Student: The target is the 3'(2'),5'-bisphosphate nucleotidase CysQ from Acuticoccus.

Target sequence: MAADDVARDTALLVEAVRTAGTLARRFFDGDVKSWMKDDASPVSEADIAVDQRLSEILRAARPGYGWLSEELGFAGEGMRTFVVDPIDGTRAFLRKERAWSVVAAVVERGRPVAAAVFEPMRDACYTATVGTGAFRNGERLHVSMRTSLDGAQVALPGPLYRDGGFREAGVERCKWIPSLALRLARVGEGRIDGCVTKQGPHHWDLAAADLIVHEAGGTLTTLTGTVLRYDTDATSHGPAVAGPLGLVDALRRLAVAHESRAA

Starting nanobody: EVQLVESGGGVVQPGGSLRLSCAASGFTFSLHYMYWYRQAAGIERELIALIFFEGRASYVDSVKGRFTISRDNSENTMYLQMNSLRAEDTGLYYCAKPDIYSRSPLGLIWGQGTLVTVSS

Tutor: Every structure and binding effect we discuss is a computational prediction, not a measurement.

Student: Numbering each chain sequentially, what do the binder substitutions L31S, S58D and I100R do?

Tutor: L31 grazes target G131, and S58 hydrogen-bonds to the backbone of target M145. I100, in CDR3, bonds through its backbone to target R111 and nestles among R111, P112, V130, L211 and H214. The variant is strongly disfavored by the calculation, and no reliable complex emerges. Forcing a charge into isoleucine's partly nonpolar niche is a plausible cause, though the other substitutions may contribute.

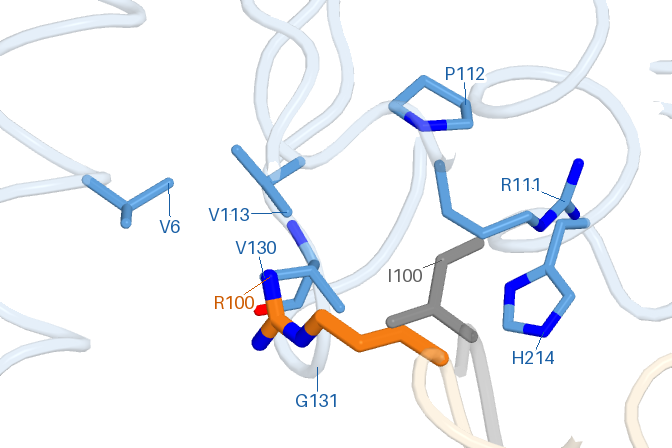
I100R is overlaid on the starting pose near target R111, V130 and H214, with the old side chain gray, the new one orange and target residues blue. These views use one predicted model apiece and draw its polar contacts as dashes; the text follows the consensus of the predictions, so the two can differ.

Student: What about Y33F with Y101R?

Tutor: Y33 lies against target A216 and G217, hydrogen-bonding to the A216 backbone. Y101 bonds to target E108 and leans on R109 and R111. Predicted affinity decreases sharply, and the binding mode is uncertain. Arginine at 101 may be repelled by those target arginines, while the effect of losing the Y33 hydroxyl cannot be separated out.

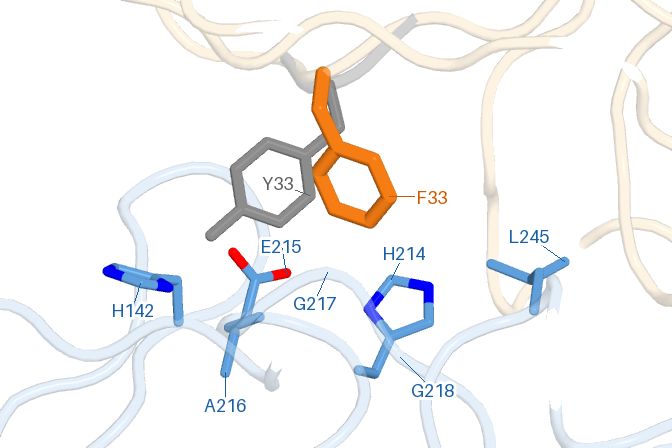
Y33F is overlaid on the starting pose beside target A216 and G217.

Student: And L31N with F52G?

Tutor: L31 has only its glancing contact, while F52, in CDR2, rests on target H142 and M145. The modelled interface improves, making this variant the template for further substitutions. N31 hydrogen-bonds to target R140 and the G131 backbone, and touches T132. G52 hardly reaches target M145, but binder Y33 gains target V143 and M145 while leaving A216, and binder I100 loses target L211. The gain could reflect the new polar bonds, room for Y33 to settle differently, or both.

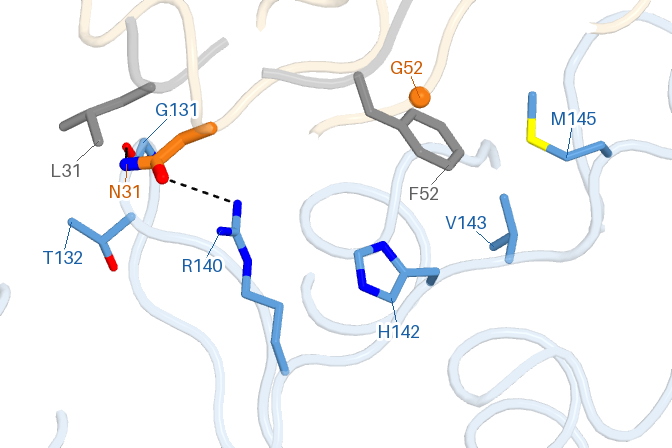
L31N and F52G appear with target G131, T132, R140, H142 and M145.

Student: How do G52K and I100Y fare on that template?

Tutor: G52 sits at the edge of target M145, and I100 fits against target R111, V130 and H214. This variant scores far below the template and cannot be placed reliably. Both substitutions add bulk, so crowding at either site could be responsible.

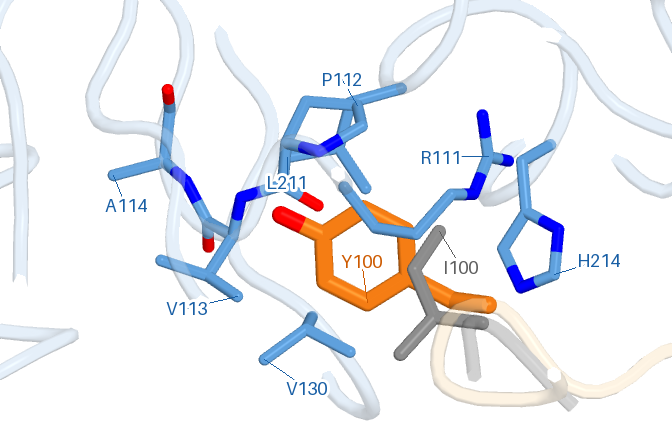
I100Y is overlaid on the template's pose among target R111, V130 and H214.

Student: What happens with I100E and R103W?

Tutor: I100 occupies that same niche, and R103 lies near the like charge of target R229. The pair is predicted to be strongly deleterious, with no dependable pose. Any relief of repulsion at 103 may be outweighed by partly burying a carboxylate at 100, or tryptophan may itself fit poorly.

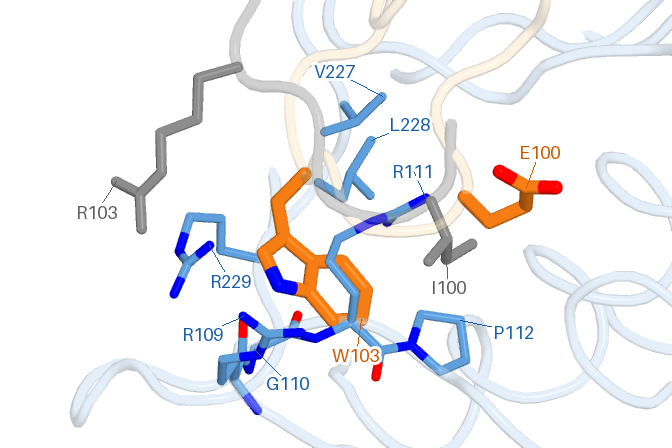
I100E and R103W are overlaid on the template's pose near target R111, V227 and R229.

Student: What of T28H, N31Q and R56S together?

Tutor: T28 skims target G131, N31 bonds to target G131 and R140, and R56 lies against target M145. The calculation heavily disfavors the combination and settles on no clear arrangement. Glutamine keeps the amide but adds a carbon, which might misalign its hydrogen bonds, although this variant doesn't isolate that effect.

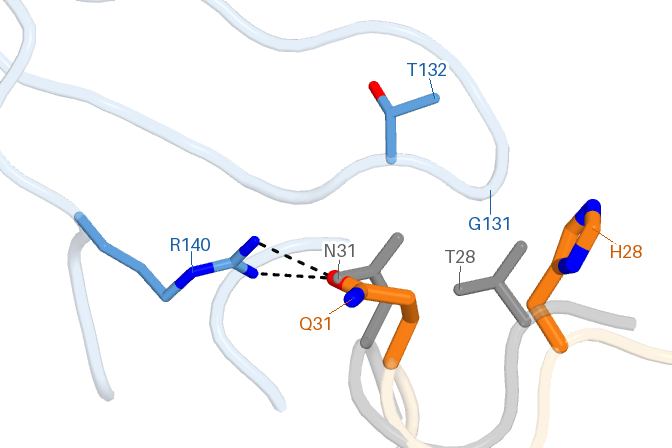
N31Q and T28H are shown beside target G131, T132 and R140.

Student: And Y101K with L106G?

Tutor: Y101 engages target E108, R109 and R111. L106 touches target L245 and shares a backbone-to-backbone hydrogen bond with G225. Predicted affinity decreases greatly, and the new contacts are unresolved. Lysine brings positive charge toward the target arginines, while glycine removes a nonpolar side chain and may loosen CDR3. Either could be costly.

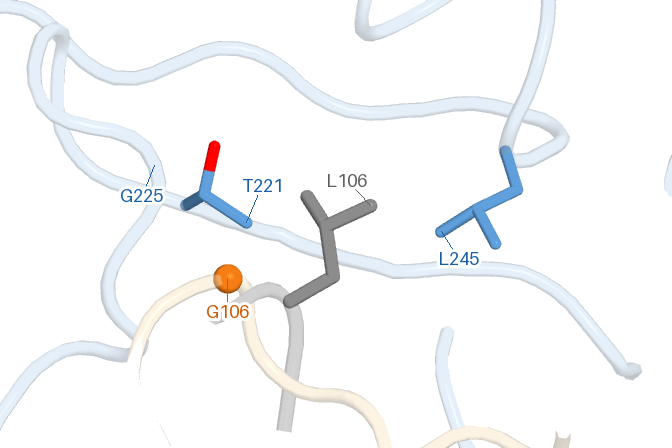
L106G is shown with target T221, G225 and L245.

Student: How about I51M with Y101D?

Tutor: I51 has no consistent target contact, whereas Y101 spans target E108, R109 and R111. The variant scores far below the template, without a trustworthy pose. Aspartate might suit the target's arginines, but it would also face E108. Variants with either charge at 101 are disfavored, suggesting that tyrosine's ring and hydroxyl matter, though each carries another substitution.

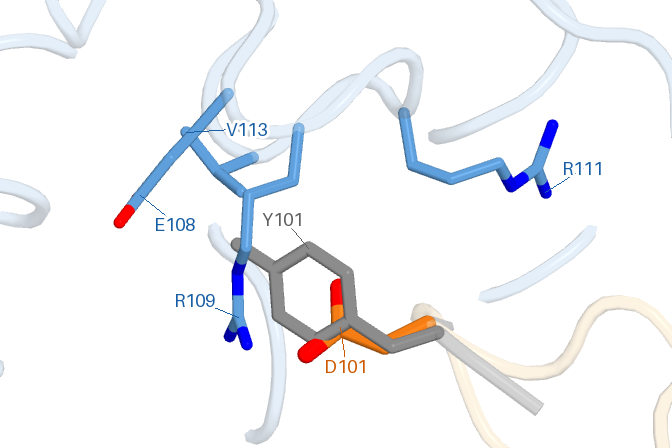
Y101D is overlaid on the template's pose beside target E108, R109 and R111.

Student: What do S58N and S104E do?

Tutor: S58 touches target M145 and bonds to its backbone, while S104 makes no lasting contact. Predicted affinity increases greatly, and both substitutions join the template. N58 keeps the same interactions with target M145, and E104 finds no steady partner, so the contacts don't explain the gain.

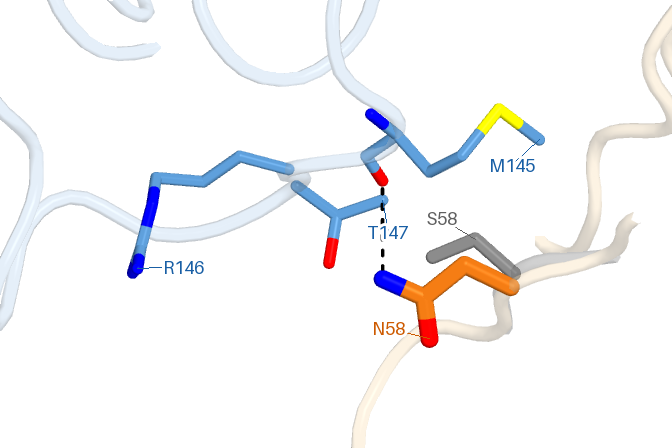
S58N appears alongside target M145, R146 and T147.

Student: What about Y33F, L50I and P98Q?

Tutor: Y33 now lies against target H142, V143, M145 and G217, bonding to the V143 backbone. L50 touches target M145, and P98 only brushes target H214, G218 and L245. The combination is predicted to be beneficial and becomes the template. Q98 presses against target H214 and L245 and hydrogen-bonds to the G218 backbone. F33 and I50 preserve their predecessors' packing, so the hydroxyl at 33 appears dispensable here. Elsewhere, binder E44 loses a salt bridge to target R253, binder I100 its contact with target P112, and binder L106 a hydrogen bond to target T219. Glutamine's closer fit may outweigh these losses, but the result belongs to all three substitutions.

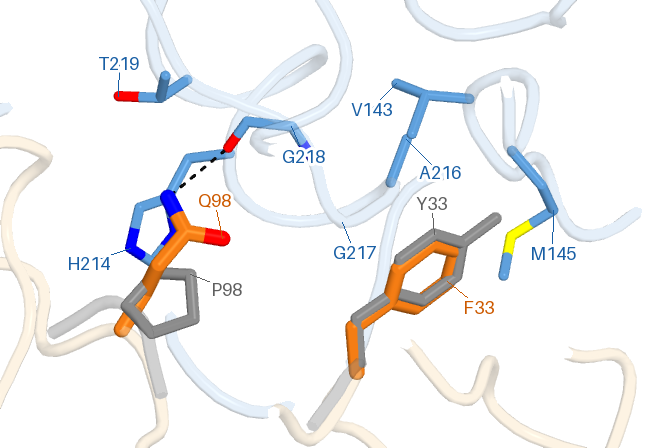
Y33F and P98Q are shown with target V143, M145, H214 and G218.

Student: And N31S with G107S?

Tutor: N31 bonds to target G131 and R140 and touches T132, while G107 grazes target V227. The modelled interface deteriorates markedly. S31 scarcely reaches target G131 and R140, and S107 still just grazes V227. Serine seems too short to make asparagine's hydrogen bonds, although replacing glycine could also strain CDR3.

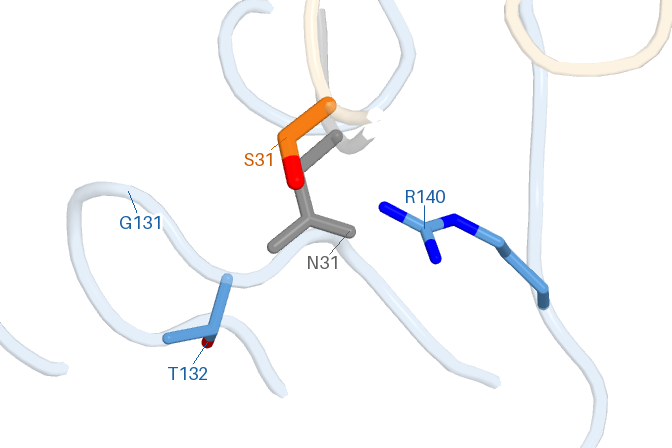
N31S is shown near target G131, T132 and R140.

Student: What happens with Y35M and Q98Y?

Tutor: Y35 bonds to the backbone of target G217 and touches L245, while Q98 bonds to the backbone of target G218 beside H214 and L245. The pair is strongly disfavored by the calculation, with no reliable placement. Methionine lacks tyrosine's hydrogen-bonding hydroxyl, and a ring may crowd position 98, so either substitution could be responsible.

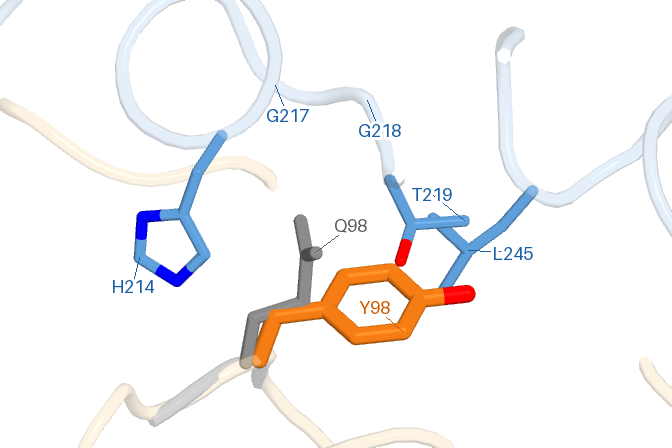
Q98Y is overlaid on the template's pose near target H214, G218 and L245.

Student: How do S102W and R103W fare?

Tutor: S102 lightly touches target V227, and R103 remains near target R229. This variant scores far below the template. W102 only skims target V227, but W103 lies against target R111, V227 and R229, with the like-charge pairing gone. Those contacts don't account for the loss; perhaps adjacent tryptophans distort the loop.

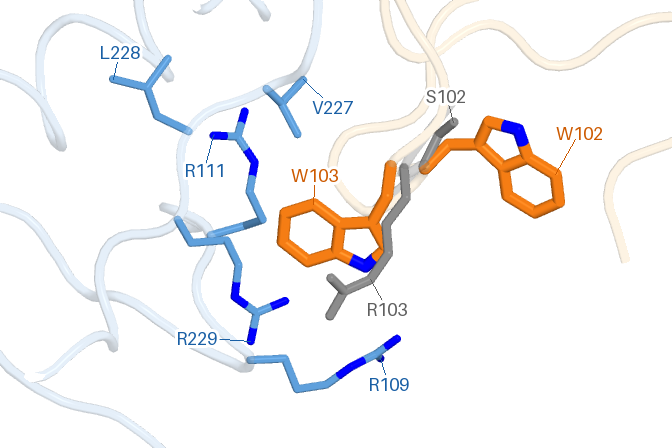
R103W and S102W appear with target R111, V227 and R229.

Student: And Y35D, R103W and L106Y?

Tutor: Y35 engages target G217 and L245, R103 neighbors target R229, and L106 contacts target G225, L245 and D249. Predicted affinity decreases steeply, and the pose is unresolved. Disturbed packing around target L245 is a plausible cause, since one of its partners becomes small and charged and another bulkier, though no single substitution is isolated.

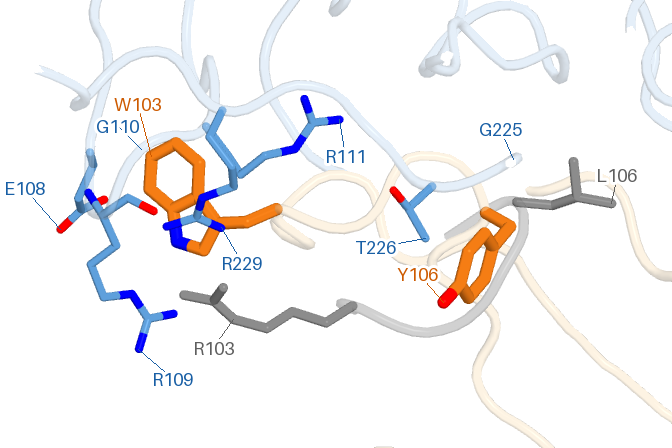
L106Y and R103W are overlaid on the template's pose near target R111, G225 and R229.

Student: Which design ranks highest?

Tutor: The one carrying L31N, Y33F, L50I, F52G, S58N, P98Q and S104E scores far above the start, with a confidently modelled interface.

Its sequence: EVQLVESGGGVVQPGGSLRLSCAASGFTFSNHFMYWYRQAAGIERELIAIIGFEGRANYVDSVKGRFTISRDNSENTMYLQMNSLRAEDTGLYYCAKQDIYSREPLGLIWGQGTLVTVSS

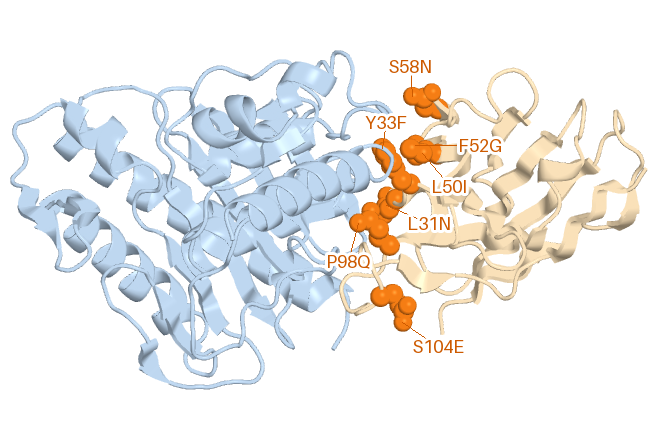
The whole complex shows the target in pale blue and the binder in pale orange, with substituted side chains as orange spheres.

Student: What does this target want from a binder?

Tutor: The predictions favor neutral polar side chains that reach the target's backbone: binder N31 to G131, Y35 to G217, N58 to M145 and Q98 to G218. They favor nonpolar binder residues F33 and I50 around target M145, with glycine at binder 52, and L106 and L108 against target L245. Binder I100 suits the niche by target V130 and H214, while binder Y101 offers target E108 a hydroxyl and the nearby arginines a ring. Variants with charge or extra bulk at 100, charge at 101, tryptophan at 103, or replacements for N31, Y35 or L106 are disfavored, though each of these lessons is inferred from substitutions made in combination.